# Designing a minibinder against a bacterial TIM barrel protein

The target is a bacterial protein containing a xylose isomerase-like TIM barrel domain. The site spans several loops and neighboring helices, mixing aromatic rings, prolines and charged side chains.

Target sequence: MTTTLPIALQLYTVRDLLREDFEGVIHRVAEIGYEGVETAGFPASTTPEKATRLFARLGLEVTSAHTPLPLGDDKNRVLDAAAVLDCRRIISGHLPPEEYASIDKIKRACGRLNEANAVAVANGLEFGVHNHWWEFQTVKGQYPYQFWLEELDPAIFFELDLYWIQSAGLDPVEIIKAFGNRAPLLHVKDGPTPSDTSAPMTAVGDGVLDYPDFIEAALSSAEWLIVELDRCATDMMTAVEKSYRYLSEIAI

The starting design is a 68-residue minibinder: EYDFLKEYKRKLKLYKDLKEKYEKKKKNGDDDDDDDDKDLKDLKKRLFEYELFLDYYGFFYDFYYKKR

The predicted pose of the binder on its target:
């Protein structure tokens, strides 16, 4: 009867703090209670090898890594990073809005993502796709995310950002249900005005997103809650701690 | 074909041009003209969208492309 999901931190959240004191920040993340981390890169103050050893010492699982697409000149760069991190899940953090600006472009983006997945699978990796808000806005009366569900290889997983889905004016509960078992990872953000994509964020639990309902909808499909605050109105480490406490205390 | 490095550099240039335009309009548009306020609000939203892309992908650039 486990009613909670494990909670990870996307390290982009604390990027400025990591530049100043990588080891100290990672120790604090573990002390707070986070069970995993998601990466997107590392500051010059560490190396991926040192970081990975620190994660292992502190019992922090590397849930996933945001990378460029493993295609063309980027292929070996991405594969080498995944090997150093000992991480099997790589994620396209987003394609820019211009890649979804027409139906033809949406279909070409899906083709490129399918190609990236084929390369990842051939090298023993799982490939995922992460959203912002523009993939959940209409283009000629159709949503880009519906093309994902229809045209992407079923092996491609999704990391759904529930804040950006609500920013786009859609119901995160309905989107969680639509993606089902294809969405094992959830990005969790919060803020007072999600409809204004320029508004600063808050600690998860201090904003307006209804995470108890979202998490209940996702219990049968999600494996991880991953906190990511792009920018925060308050002190970031305080917000990271508060977010963990709120999420860990949700009774479903 | 999507090329992350080319797009990052292109977006960085476009952002710098837009930011210059915003800063000029901010200085000149301190009056109460409603059209200037709407234009400035539009520029601010566009700047945020570029900043979101560049902050996120700048972290990628530093790790994946910058020699150490």
């Amino acid at each position: 009867m486990t009613t909670t999901l494990p909670i990870a931190l996307q390290l982009y959240t604390v990027r400025d703090l990591l530049r100043e004191d990588f080891e100290g920040v990672i120790h604090r993340v573990a002390e707070i209670g986070y069970e995993g981390v998601e990466t997107a890169g590392f500051p010059a103050s560490t190396t991926p090898e040192k970081a990975t050893r620190l994660f292992a010492r502190l019992g922090l699982e590397v849930t996933s890594a945001h990378t460029p697409l493993p295609l063309g000149d980027d292929k070996n760069r991405v594969l080498d990073a995944a090997a150093v991190l000992d991480c099997r899940r790589i994620i396209s953090g987003h394609l820019p809005p211009e890649e979804y600006a027409s139906i033809d472009k949406i279909k070409r983006a899906c083709g490129r993502l399918n190609e990236a997945n084929a390369v990842a699978v051939a090298n023993g990796l799982e490939f995922g796709v992460h959203n912002h808000w523009w993939e959940f806005q209409t283009v000629k009366g159709q949503y880009p995310y519906q093309f994902w569900l229809e045209e992407l290889d079923p092996a491609i997983f999704f990391e759904l950002d529930l804040y950006w889905i609500q920013s786009a004016g859609l119901d995160p509960v309905e989107i969680i249900k639509a993606f089902g078992n294809r969405a094992p990872l959830l990005h969790v953000k919060d803020g007072p005005t999600p409809s204004d994509t320029s508004a600063p964020m808050t600690a998860v639990g201090d904003g307006v997103l209804d995470y108890p309902d979202f998490i209940e909808a996702a219990l049968s499909s999600a494996e991880w809650l991953i906190v990511e605050l792009d920018r925060c109105a308050t002190d970031m480490m305080t917000a990271v701690e508060k977010s963990y406490r709120y999420l860990s205390e949700i009774a479903i | 074909e999507y090329d992350f490095l080319k797009e990052y550099k292109r977006k960085l240039k476009l952002y710098k041009d837009l930011k210059e335009k915003y800063e000029k309009k901010k200085k000149n548009g301190d009056d109460d003209d409603d059209d200037d306020d709407k234009d400035l609000k539009d520029l601010k939203k566009r700047l945020f969208e570029y900043e979101l892309f560049l902050d996120y992908y700048g972290f990628f650039y530093d790790f994946y492309y910058k020699k150490r």

All structures and binding outcomes here are computational predictions, not experimental measurements. Each step makes its replacements in the parent sequence, the best design so far, and is compared with it.

## Step 1: F4L/E51Q/Y65F

How does F4L/E51Q/Y65F fare? It is expected to reduce affinity. In the parent, binder Glu51 forms a salt bridge with target Arg231, binder Tyr65 hydrogen-bonds to target Asp74, and binder Phe4 grazes that same aspartate. Removing the charge and the hydroxyl may weaken those polar links, but the variant has no reliable pose to inspect.

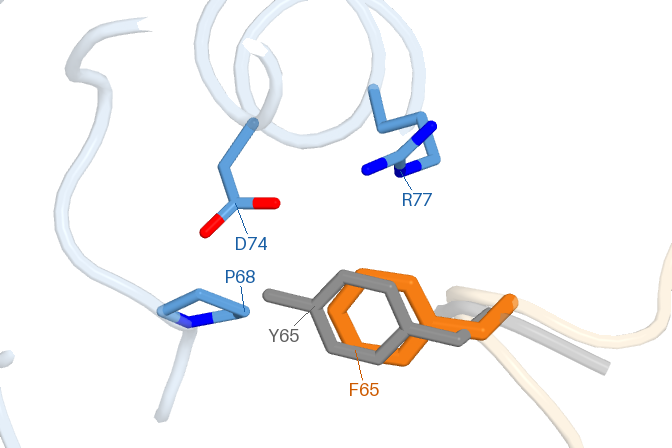
Y65F beside target Pro68, Asp74 and Arg77, with the old side chain gray, the new one orange and target residues blue. Here and below, any dashes link polar atoms that lie close in one sampled model; the discussion ignores those that don't recur across predictions.

## Step 2: F4Y/L52A/R68H

What follows from F4Y/L52A/R68H? The combination is predicted to be damaging. Binder Tyr4 gains a hydrogen bond to the backbone of target Leu69. However, Ala52 loses leucine's contact with target Asp230, and His68 drops arginine's hydrogen bonds to the backbone of target Pro43 and Thr46. The shorter side chains may give up more than tyrosine adds.

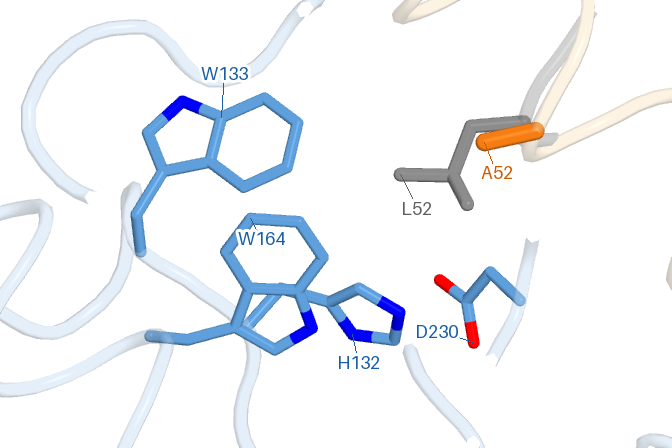
L52A with target His132, Trp133, Trp164 and Asp230.

## Step 3: F4D/K45Y

Does F4D/K45Y change predicted binding? It is expected to reduce affinity. Binder Tyr45 rests against target Ser198, where lysine only brushed nearby residues, but Asp4 puts a negative charge near target Asp74. Repulsion may contribute, as may the loss of binder Asp55's salt bridge to target Arg231.

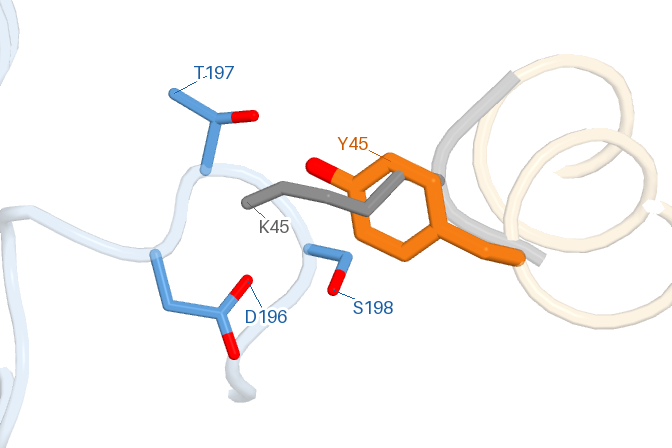
K45Y with target Asp196, Thr197 and Ser198.

## Step 4: D55V/Y56V

What does D55V/Y56V do? A loss of affinity is expected, and the placement of the binder becomes uncertain. In the parent, binder Asp55 pairs with target Arg231, while Tyr56 lies against target Tyr12 and hydrogen-bonds to His66. Valine's side chain can make neither polar link, and it suits a helix poorly.

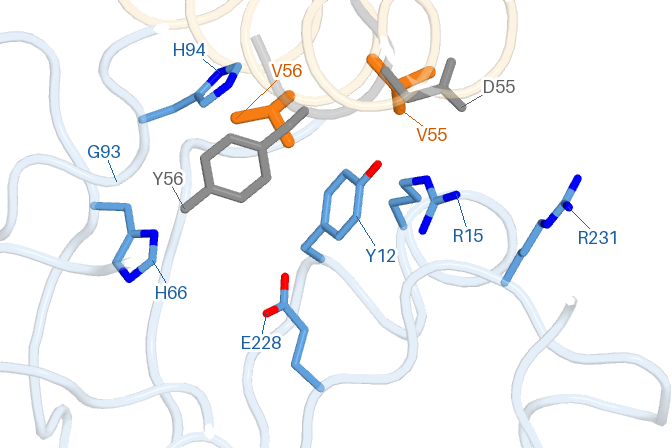
Y56V and D55V with target residues including Tyr12, His66, His94 and Arg231.

## Step 5: E51D/F63D

How does E51D/F63D compare with the parent? It is predicted to be severely damaging, and no dependable pose emerges. Binder Phe63 normally covers target Gly41, Phe42, Pro48 and Ala81, a nonpolar patch where a carboxylate would probably be costly. Shortening binder Glu51 could also strain its pairing with target Arg231.

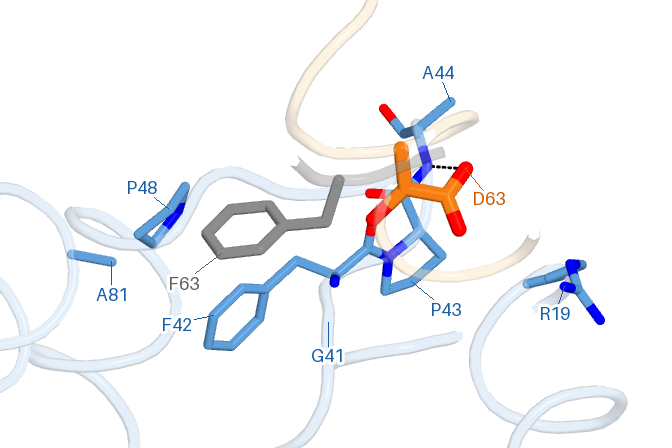
F63D with target residues including Gly41, Phe42, Pro48 and Ala81.

## Step 6: F60H/Y65H

What is the effect of F60H/Y65H? Affinity is expected to drop sharply. In the parent, binder Phe60 touches target Ala40 and His66 through Pro68, while Tyr65 meets target Pro68, Asp74 and Arg77. Smaller, more polar histidines may fit these surfaces poorly, though the model cannot place the variant with confidence.

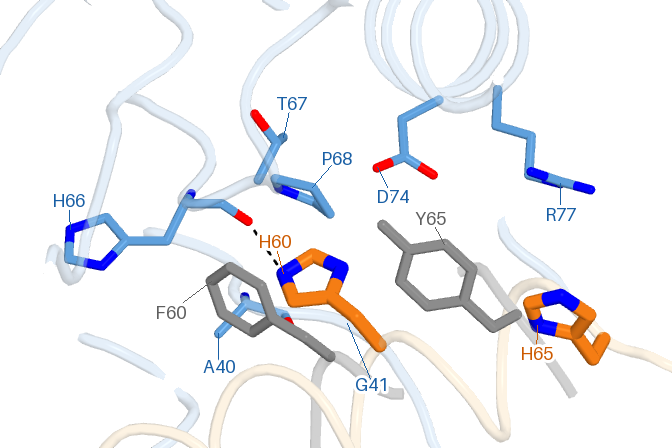
F60H and Y65H with target residues including Ala40, His66, Pro68 and Asp74.

## Step 7: F59I/F63Y

How does the interface respond to F59I/F63Y? The pair is predicted to be tolerated, with about the same affinity. Binder Ile59 keeps contact with target Tyr12 and Arg15 but leaves Ala40 through Phe42. Binder Tyr63 still covers target Gly41, Phe42 and Pro48, which may preserve enough packing. The parent stays.

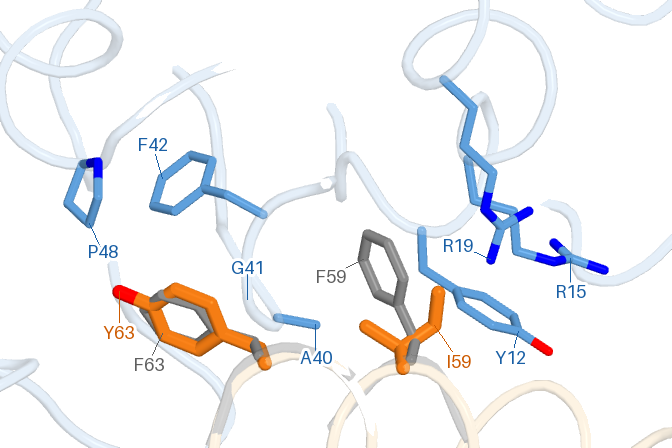
F59I and F63Y with target residues including Tyr12, Arg15, Gly41, Phe42 and Pro48.

## Step 8: E49D/L52E/R68M

Does E49D/L52E/R68M shift the balance? Little change in affinity is expected, so the parent is kept. Binder position 49 still makes no lasting contact, Glu52 leaves target Asp230, and the salt bridges to target Arg231 disappear. Binder Met68 trades backbone hydrogen bonds for packing against target Arg77, Asp80 and Ala81, perhaps offsetting those losses.

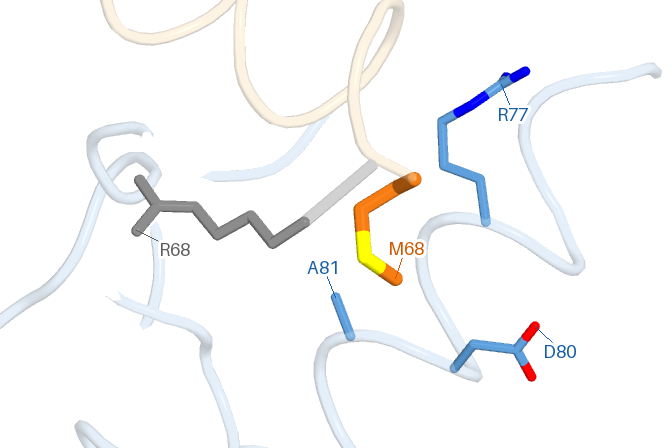
R68M with target Arg77, Asp80 and Ala81, the old binder overlaid on the new pose.

## Step 9: E49M/F53I/F59Y

What comes of E49M/F53I/F59Y? It is expected to enhance affinity greatly, and becomes the parent sequence. Where glutamate made no lasting contact, binder Met49 reaches target Pro97, Trp133 and Trp134. Ile53 keeps phenylalanine's contacts with target His94 and Pro96 and adds Trp134. Tyr59 retains most of its predecessor's neighbors, including target Tyr12 and Arg15.

Covering the tryptophans with nonpolar side chains is a plausible source of the gain, although no replacement is tested alone. The gain comes despite the loss of binder Glu51's salt bridge.

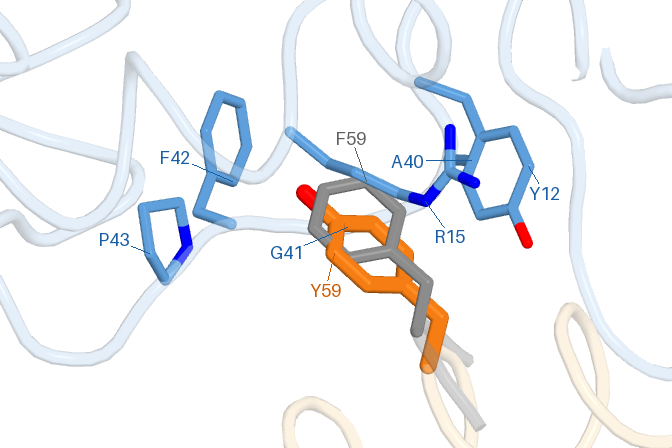
F59Y with target residues including Tyr12, Arg15, Ala40 and Gly41.

## Step 10: F4R/Y56Q/Y57S

Where does F4R/Y56Q/Y57S lead? It is predicted to be highly damaging. Binder Arg4 swaps packing against target Pro68 for a salt bridge with Asp74. Gln56 exchanges a hydrogen bond to target Glu228 for bonds to His94 and His132. Ser57 loses tyrosine's packing and hydrogen bond at target His94. The new polar links apparently cannot make up for the missing aromatic rings.

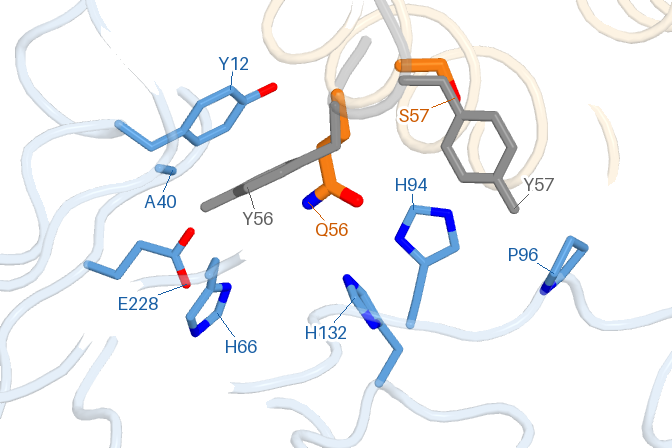
Y56Q and Y57S with target residues including Tyr12, His94, His132 and Glu228.

## Step 11: D55F/R68M

What happens with D55F/R68M? A large reduction in affinity is expected. Binder Phe55 lies against target Tyr12, which aspartate only skimmed. Met68 loses arginine's hydrogen bonds to the backbone of target Phe42 and Pro43. Unlike in the tolerated step 8, it finds no alternative partner, which may matter, but the contacts do not fully explain so large a loss.

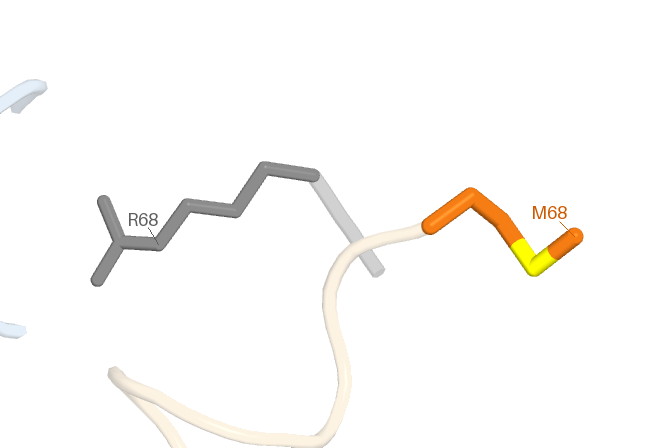
R68M with the old binder overlaid on the new pose and no target residue near enough to draw.

## Step 12: Y2F/F60L

How does Y2F/F60L perform? It is predicted to be advantageous, and is carried forward as the parent sequence. Binder position 2 moves from target Leu69 and Leu71 to His94, Leu95, Pro96 and Glu99. Leu60 keeps only target Ala40 among its former neighbors, while binder Tyr56 gains contact with target His66 and a backbone hydrogen bond to Tyr12. The smaller leucine may let the helix settle better, or the benefit may come from Phe2.

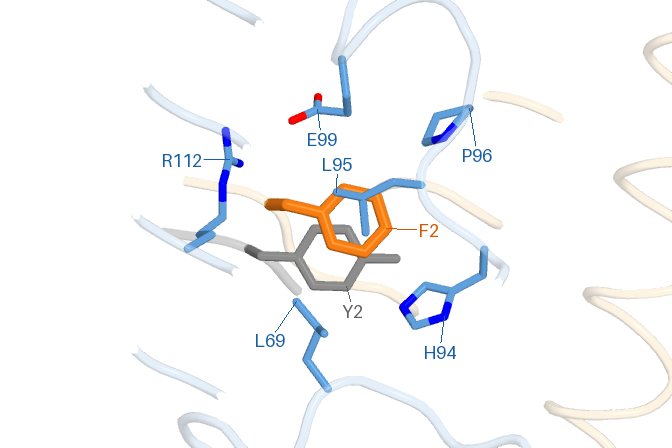
Y2F with target residues including Leu69, His94, Leu95, Pro96 and Glu99, the old binder overlaid on the new pose.

## Step 13: F4L/F63A/R68Q

What does F4L/F63A/R68Q bring? It is expected to reduce affinity. Binder Leu4 only grazes target Pro68 and His94, where phenylalanine packed. Ala63 loses target Phe42 and Pro48, and Gln68 lacks arginine's hydrogen bonds to the backbone of target Pro43 and Thr46. Each smaller side chain gives up contact, so all may contribute.

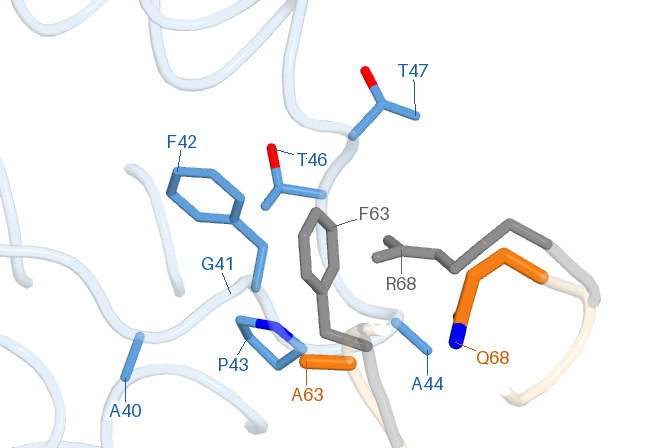
F63A and R68Q with target residues including Gly41, Phe42, Pro43, Ala44 and Thr46.

## Step 14: K66V/K67N

Does K66V/K67N make a difference? It is predicted to be tolerated, without a clear gain, and the parent stays. Neither binder lysine has a persistent target contact, nor does Val66. Asn67 touches target Ala44, while binder Arg68 loses its hydrogen bond to target Pro43, possibly an even exchange.

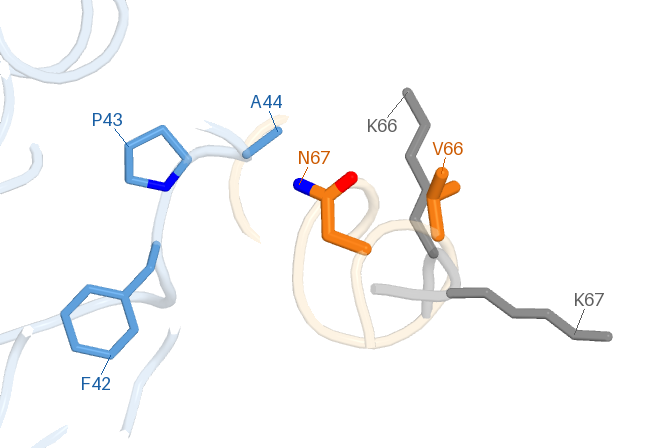
K67N and K66V with target Phe42, Pro43 and Ala44, the old binder overlaid on the new pose.

## Step 15: E1Y/Y50H/Y64N

What results from E1Y/Y50H/Y64N? Affinity is expected to fall steeply, and the pose cannot be trusted. In the parent, binder Glu1 sits near the like-charged target Glu115, and Tyr50 only brushes target Glu98. Tyr64 does much more, meeting target Thr67, Pro68 and Ala81 and hydrogen-bonding to the backbone of His66. Losing that ring is the likeliest cause, though it is not isolated.

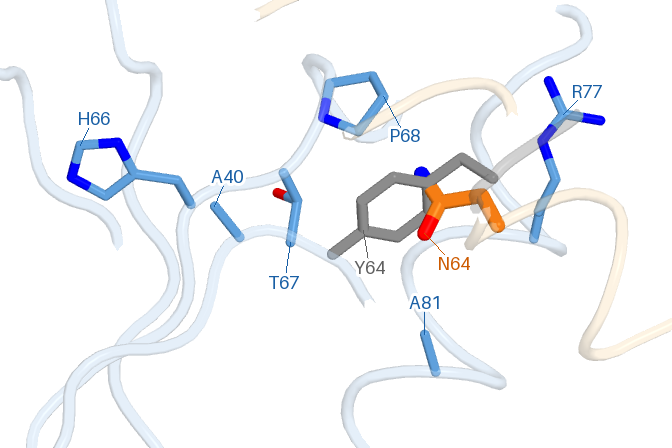
Y64N with target residues including His66, Thr67, Pro68, Arg77 and Ala81.

## The resulting design

The best design comes from step 12 and carries Y2F/E49M/F53I/F59Y/F60L. Its modelled interface is confident, and it is expected to bind far more strongly than the starting design.

Final sequence: EFDFLKEYKRKLKLYKDLKEKYEKKKKNGDDDDDDDDKDLKDLKKRLFMYELILDYYGYLYDFYYKKR

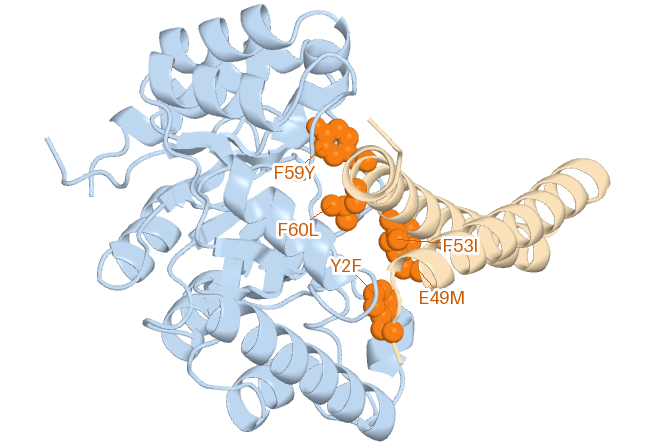
The whole final complex, with the target pale blue, the binder pale orange and side chains that differ from the start as orange spheres.

## What this target wants from a binder

The predictions favor a largely nonpolar face on the binder's second helix, although grouped replacements leave individual contributions uncertain. Met49, Leu52 and Ile53 supply aliphatic side chains around target Pro97, Trp133, Trp134 and Trp164. Tyrosines at 56, 57, 64 and 65 combine packing with hydrogen bonds to target His66, His94 and Asp74.

Binder position 59 accepts a bulky uncharged residue near target Tyr12 and Arg15, leucine suits position 60, and an aromatic ring at 63 covers target Phe42 and Pro48. At the chain ends, the favored design sets Phe2 and Phe4 around target His94 and lets Arg68 bond to the backbone of target Pro43 and Thr46. Binder positions 66 and 67 look permissive, and salt bridges to target Arg231 appear dispensable.

The predictions argue against shrinking the interface tyrosines, putting histidine at binder position 60 or a small or charged residue at 63, and placing an acid at position 4 beside target Asp74.